# Reading a minibinder's interface with a RelE/ParE toxin

The target is a type II toxin-antitoxin system RelE/ParE family toxin from Pseudomonadota, or possibly one domain of it: MAIYRLFPAAEADLENIWHYTLRMWGTDQAVSYLDGFEHAFRFLSNTPHVCRERFEFTPPVRIFHHEKHLIVYLVREGEVHVVRILHENMDVDEQLADE

The starting design is a 93-residue minibinder: DKVEVELEGEKFYISEDPEDLLEILKAILKVAEKEGDEDLIKTVETMIEMVENGEVPYFVKWYLAKVLSRRTEDEELKKVLNKMVEFFEELLQ

Predicted complex (target, then binder):
Amino acid sequence: MAIYRLFPAAEADLENIWHYTLRMWGTDQAVSYLDGFEHAFRFLSNTPHVCRERFEFTPPVRIFHHEKHLIVYLVREGEVHVVRILHENMDVDEQLADE
Amino acid sequence: DKVEVELEGEKFYISEDPEDLLEILKAILKVAEKEGDEDLIKTVETMIEMVENGEVPYFVKWYLAKVLSRRTEDEELKKVLNKMVEFFEELLQ
Repeated sequence: MAIYRLFPAAEADLENIWHYTLRMWGTDQAVSYLDGFEHAFRFLSNTPHVCRERFEFTPPVRIFHHEKHLIVYLVREGEVHVVRILHENMDVDEQLADE
Repeated sequence: DKVEVELEGEKFYISEDPEDLLEILKAILKVAEKEGDEDLIKTVETMIEMVENGEVPYFVKWYLAKVLSRRTEDEELKKVLNKMVEFFEELLQ
């Protein structure tokens, strides 16, 4: 059972990643990458404190590096909440400020 | 189990049976082609390929149905895809 949720912004991020990866990498690689995100989300839901809280952000977030992307998440009431999914080259401060 | 739906005046079934799923996906593809949205079309084509190749993670089916539902501008198709999302969501448990 998955004990994680994606914020609307993270849902939009993942949709953009799907369309981009499908266009640029083709079917097999895009599907594999999408499935890899689900495995990463389940891993985080089972070990939510594996990444330290980053208090330089408001609210503090945790950042898990998955392949070419950063999964930015919070832990609330034992649940993992995915806030954003950002390309590894993006500035996290700048991207979270747009929330 | 399976769920009966109607799309463009024809009846289809949302089920785990690949033959049922391929039938509705091919009908969905025709609607996507009329919309002319290339990302929508490619996503449906990908789902068809995955089902034809025999093994599709439930998460991928569930998520791609959601992507299609949010992206299509056809209200009848959106309703069908929402039922598909519900169907696969129950299987994810």

The binder's second and third helices lie across a helical face of the target. There the target offers hydrophobic Leu14, Trp18, Val31 and Leu34, bordered by acidic Glu11, Glu15, Asp35 and Glu38, with His19, Arg23 and Thr27 nearby.

All structures and binding outcomes here are computed, not measured. Each design alters the best binder so far, called the template, and is compared with it.

## 1. Leu64 to Tyr

Will Leu64 to Tyr let the binder engage the target more strongly? No, less strongly, by prediction. Leu64, in the third helix, packs against the target's Trp18 and Leu34. Tyrosine hydrogen-bonds to Trp18 but leaves Leu34. The pose shifts and binder Asp39 loses the target's His19 and Arg23, suggesting that the ring fits poorly.

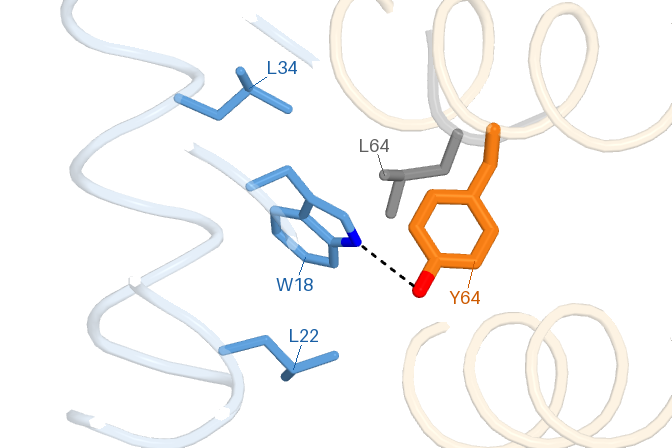
Leu64 to Tyr near Trp18, Leu22 and Leu34, with the old side chain gray, the new one orange and target residues blue. Only one of the repeated predictions is pictured each time, with dashes for its possible hydrogen bonds; only those that persist from model to model count as bonds in the text.

## 2. Pro57 to Lys

How does Pro57 to Lys alter the interaction? It is predicted to be enhanced. The loop proline rests on the target's Asp35, whereas lysine only grazes Asp35 and Val31. A positive charge may suit this acidic edge, though the contacts do not explain the gain. This design becomes the template.

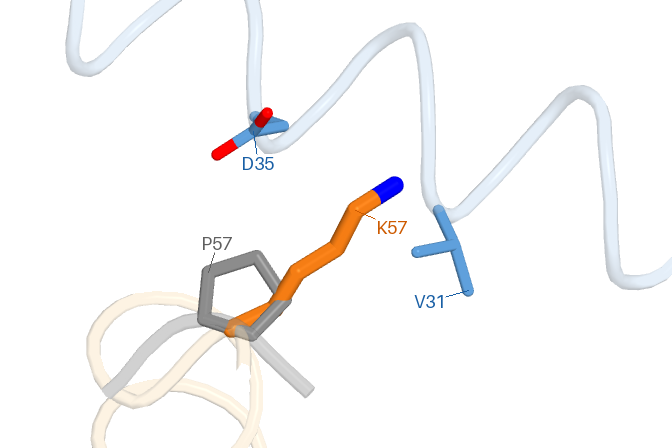
Pro57 to Lys beside the target's Val31 and Asp35.

## 3. Arg71 to His

With Arg71 to His, would the complex be more or less stable? Less stable, in the model. Arg71, in the third helix, only brushes the target's His19. Histidine packs against and hydrogen-bonds to the target's Glu15, but binder Thr43 stops packing on Trp18. That loss, or less positive charge near an acidic surface, may outweigh the new bond.

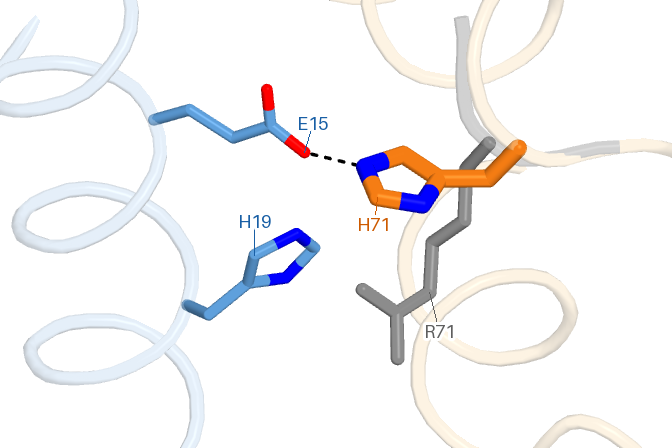
Arg71 to His near the target's Glu15 and His19.

## 4. Leu64 to Arg

True or false: Leu64 to Arg weakens the binder? True, predicted binding falls sharply, and no reliable pose emerges. Leucine sits against the target's Trp18 and Leu34, where a long, charged side chain would probably shed water without finding a partner.

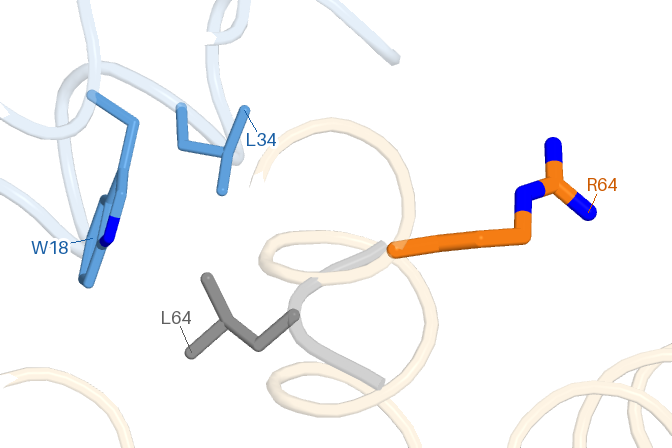
Leu64 to Arg, laid onto the template's pose, with the target's Trp18 and Leu34.

## 5. Lys79 to Glu

Would skipping Lys79 to Glu mean missing a better binder? No, it is expected to bind about the same. Neither side chain at this fourth-helix position keeps in touch with the target, which probably makes the charge reversal harmless. Binder Phe59 picks up the target's Phe41 without evident benefit, and the template stays.

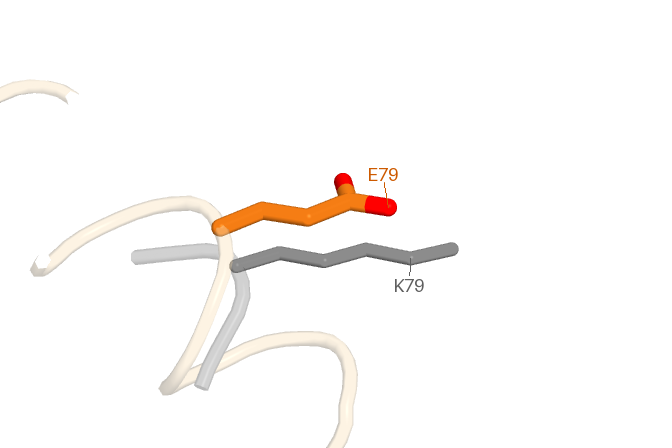
Lys79 to Glu, with no target residue close enough to draw.

## 6. Phe59 to Arg

Will Phe59 to Arg strengthen the binder's hold? No, the computed hold is about the same. Phe59, in the third helix, packs on the target's Leu34 and Glu38. Arginine keeps Glu38 but trades Leu34 for the like-charged Arg42, while binder Tyr63 loses a hydrogen bond to the target's Glu11 backbone. Attraction to Glu38 may offset these costs. Phenylalanine stays.

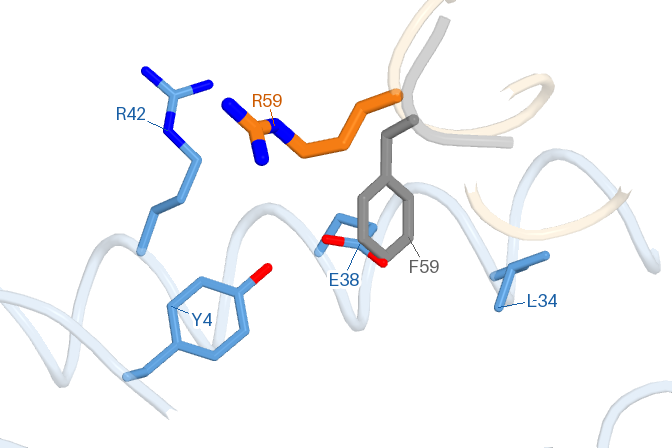
Phe59 to Arg among the target's Tyr4, Leu34, Glu38 and Arg42.

## 7. Asp39 to Glu

What does Asp39 to Glu do to the interaction? It diminishes it, according to the prediction. Asp39, in the second helix, packs on the target's His19 and forms a salt bridge with Arg23. Glutamate makes only a hydrogen bond to His19, and binder Thr43 no longer packs on Trp18. The same charge on a longer arm apparently fits less well.

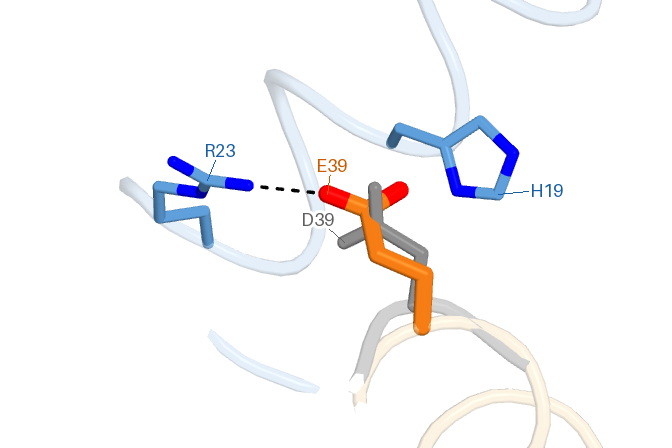
Asp39 to Glu beside the target's His19 and Arg23.

## 8. Leu64 to Glu

If Leu64 to Glu went into the binder, would the complex be more or less stable? Far less stable, by prediction, with no dependable pose. A carboxylate replaces the leucine that touches the target's Trp18 and Leu34. Since arginine also fares badly, this hydrophobic spot seems to reject either charge.

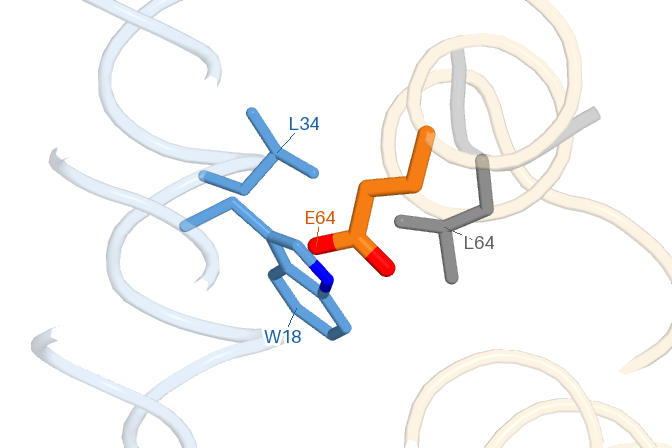
Leu64 to Glu, laid onto the template's pose, with the target's Trp18 and Leu34.

## 9. Asp39 to Gln and Thr46 to Ala

True or false: Asp39 to Gln with Thr46 to Ala weakens the binder? False, modelled binding grows stronger. Glutamine keeps the target's His19 but gives up the Arg23 salt bridge, which is evidently dispensable here. Alanine, also in the second helix, retains threonine's contacts with the target's Trp18 and Thr27 and adds Leu22, perhaps by letting the helix settle closer. Neither substitution can be credited alone, and both enter the template.

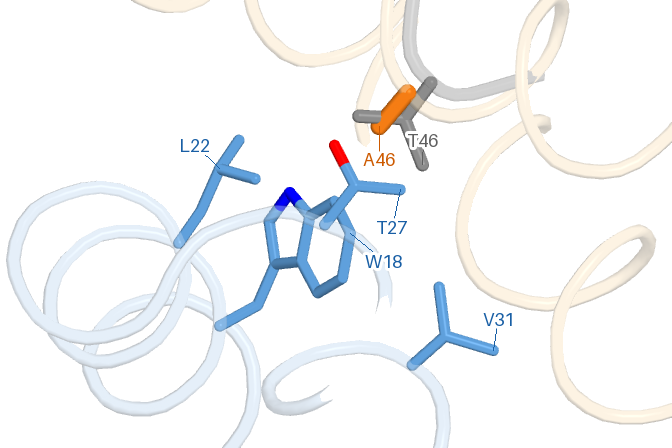
Thr46 to Ala among the target's Trp18, Leu22, Thr27 and Val31.

## 10. Asn53 to Ala and Val60 to Ala

Would passing over Asn53 to Ala with Val60 to Ala cost us a better binder? No, predicted binding declines. Asn53, in the second helix, loses a faint contact with the target's Asp28. Val60, in the third, packs on the target's Val31, Leu34 and Asp35, whereas alanine scarcely reaches the first two. That lost packing is the likelier cause, though the pairing prevents certainty.

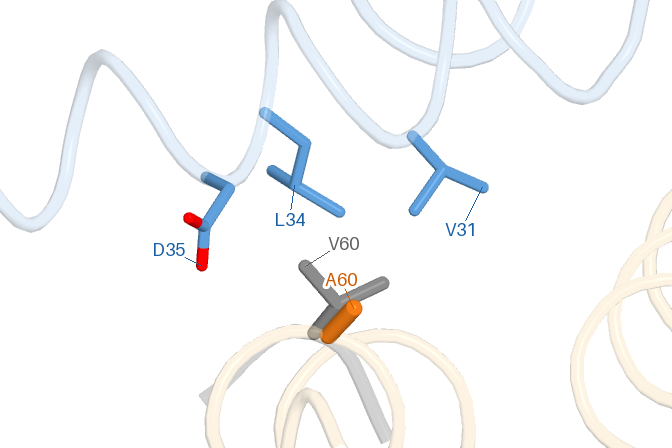
Val60 to Ala near the target's Val31, Leu34 and Asp35.

## 11. Leu64 to Met

Will Leu64 to Met let the binder engage more strongly? No, far less strongly, in the model. Methionine keeps the target's Trp18 but misses Leu34, a small change for so large a drop. Hydrophobicity alone seems insufficient, and leucine's branched shape may matter.

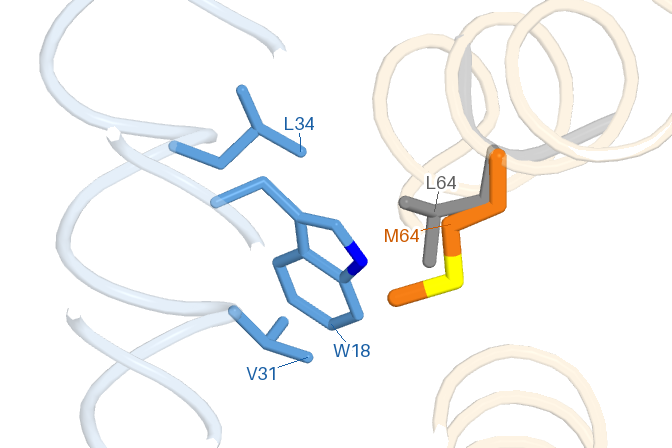
Leu64 to Met with the target's Trp18, Val31 and Leu34.

## 12. Val60 to Leu and Leu64 to Trp

How do Val60 to Leu and Leu64 to Trp alter the interaction? It is predicted to be greatly diminished, and no trustworthy pose remains. The original side chains, a helical turn apart, cover the target's Trp18, Val31, Leu34 and Asp35. Enlarging both probably overfills this space, although either could be responsible.

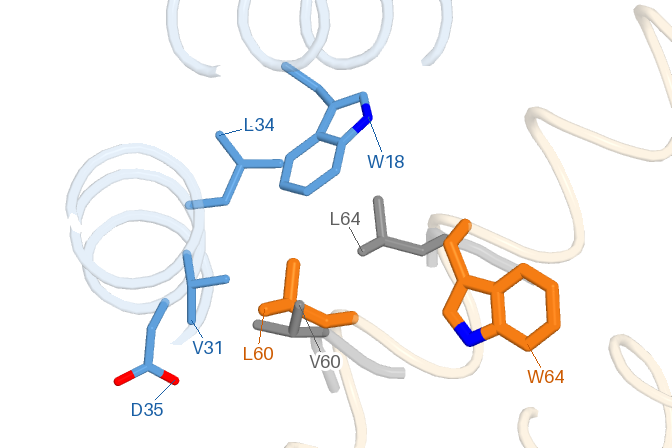
Val60 to Leu and Leu64 to Trp with the target's Trp18, Val31, Leu34 and Asp35.

## 13. Phe59 to Arg

With Phe59 to Arg in the current template, would the complex be more or less stable? About equally stable, as computed. Arginine forms a salt bridge with the target's Glu38 but leaves Leu34 and again approaches Arg42. Binder Val60 and Tyr63 also lose contacts, so gains and losses plausibly cancel. The template is unchanged.

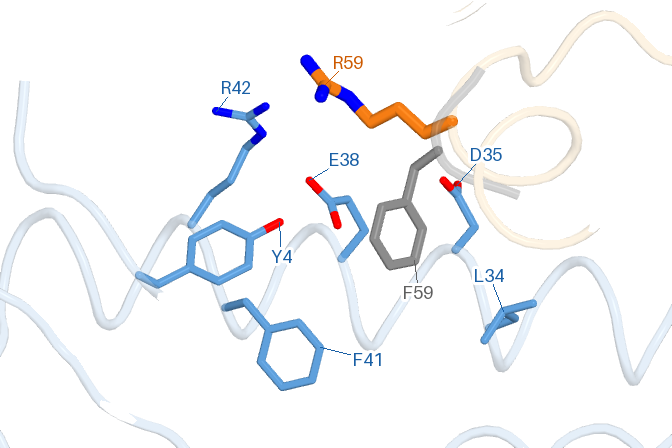
Phe59 to Arg among the target's Tyr4, Leu34, Asp35, Glu38, Phe41 and Arg42.

## 14. Val67 to Ile

True or false: Val67 to Ile weakens the binder? False, its predicted binding barely shifts. Valine, in the third helix, packs on the target's Glu15, and isoleucine reaches Trp18 too. However, binder Tyr63 stops packing on Glu15 and Leu64 leaves Leu34, so the extra bulk seems merely to redistribute contact. Valine stays.

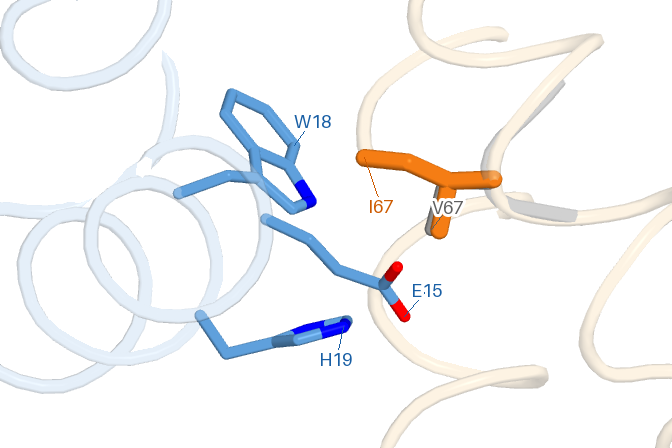
Val67 to Ile near the target's Glu15, Trp18 and His19.

## 15. Tyr63 to Val

Would leaving out Tyr63 to Val mean missing a better binder? Yes, it is predicted to bind better. Tyrosine, in the third helix, packs on the target's Leu14, Glu15 and Leu34 and hydrogen-bonds to the backbone of Glu11 and Glu15. Valine keeps only the leucines.

Around it, binder Phe59 gains the target's Leu14 and Phe41, and binder Trp62 reaches Leu6, while the second helix gives up contacts with His19, Leu22 and Thr27. The smaller side chain probably lets its aromatic neighbors settle onto hydrophobic surface. This design becomes the template.

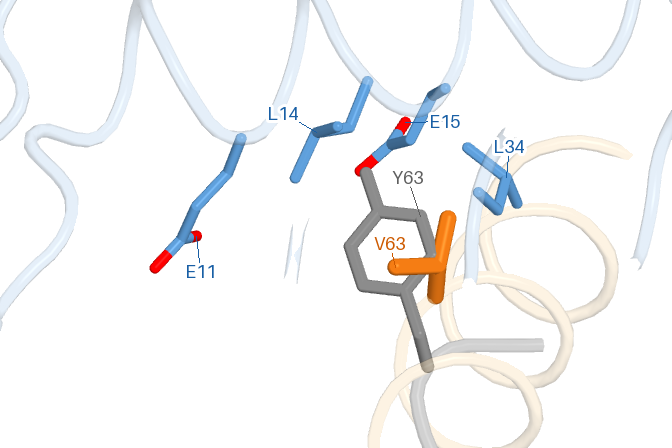
Tyr63 to Val with the target's Glu11, Leu14, Glu15 and Leu34.

## 16. Phe59 to Arg

Will Phe59 to Arg tighten binding alongside Val63? No, binding is expected to weaken. Phenylalanine now packs on the target's Leu14, Glu38 and Phe41. Arginine gains a hydrogen bond to Tyr4 and a salt bridge with Glu38, but abandons Leu14 and Phe41. A previously neutral substitution becomes costly, probably because the ring now has more to lose.

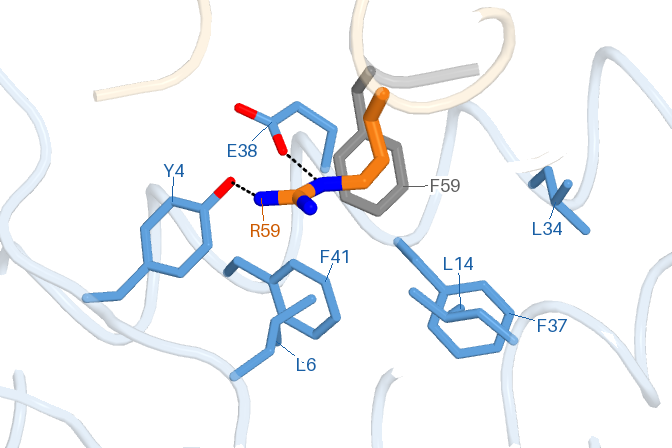
Phe59 to Arg among the target's Tyr4, Leu6, Leu14, Leu34, Phe37, Glu38 and Phe41.

## 17. Leu64 to Tyr

How does Leu64 to Tyr affect the interaction in this template? The predicted interaction is greatly diminished. Both side chains pack on the target's Trp18, but with tyrosine, binder Val63 loses Leu14. The ring may disturb the helix's seating, though the contacts hardly account for the size of the drop.

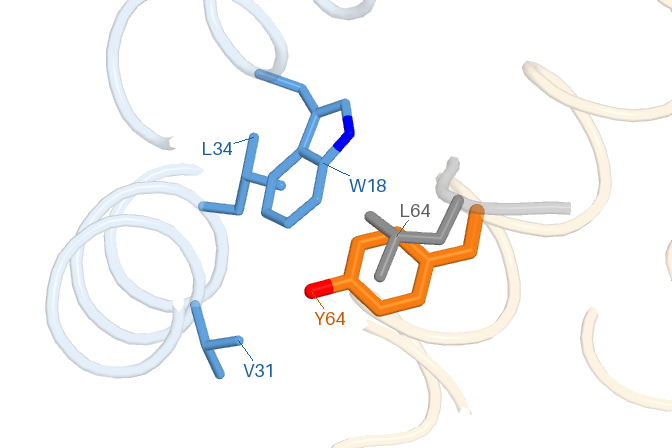
Leu64 to Tyr with the target's Trp18, Val31 and Leu34.

## What this target wants

The best design comes from step 15 and carries Asp39 to Gln, Thr46 to Ala, Pro57 to Lys and Tyr63 to Val. It is predicted to bind far better than the start, with a confidently modelled interface.

Its sequence is: DKVEVELEGEKFYISEDPEDLLEILKAILKVAEKEGDEQLIKTVEAMIEMVENGEVKYFVKWVLAKVLSRRTEDEELKKVLNKMVEFFEELLQ

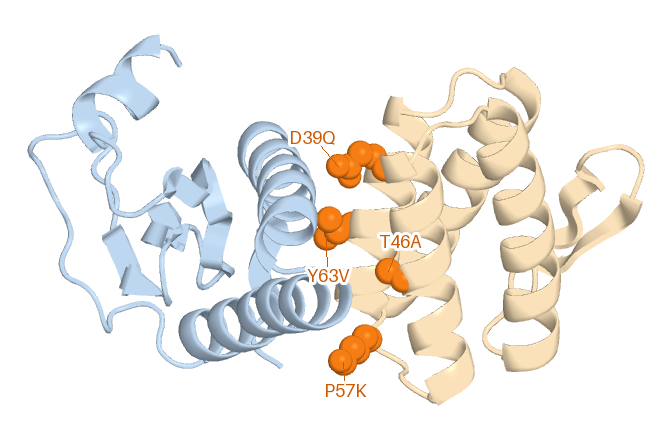
The final complex, with the target pale blue, the binder pale orange and side chains that differ from the start as orange spheres.

The predictions favor a closely fitted hydrophobic core. Binder position 64 needs leucine against the target's Trp18, since every replacement tried does worse. Valines suit positions 60 and 63, over the target's Leu34. With Val63 present, phenylalanine is favored at 59, against the target's Leu14 and Phe41, while binder Trp62 covers Leu6. Binder Thr43, Ala46 and Val67 also meet Trp18, and Met50 meets Val31.

At the rim, the models favor lysine at 57, beside the target's Asp35, and Gln39 paired with Ala46. Binder Lys66 and Arg70, never varied, form salt bridges with the target's Glu11 and Glu15.

The predictions argue against charge or aromatic bulk at 64, the paired shrinking of 53 and 60, glutamate at 39 and histidine at 71. Above all, they discourage trading well-fitted hydrophobic packing for an extra hydrogen bond or salt bridge.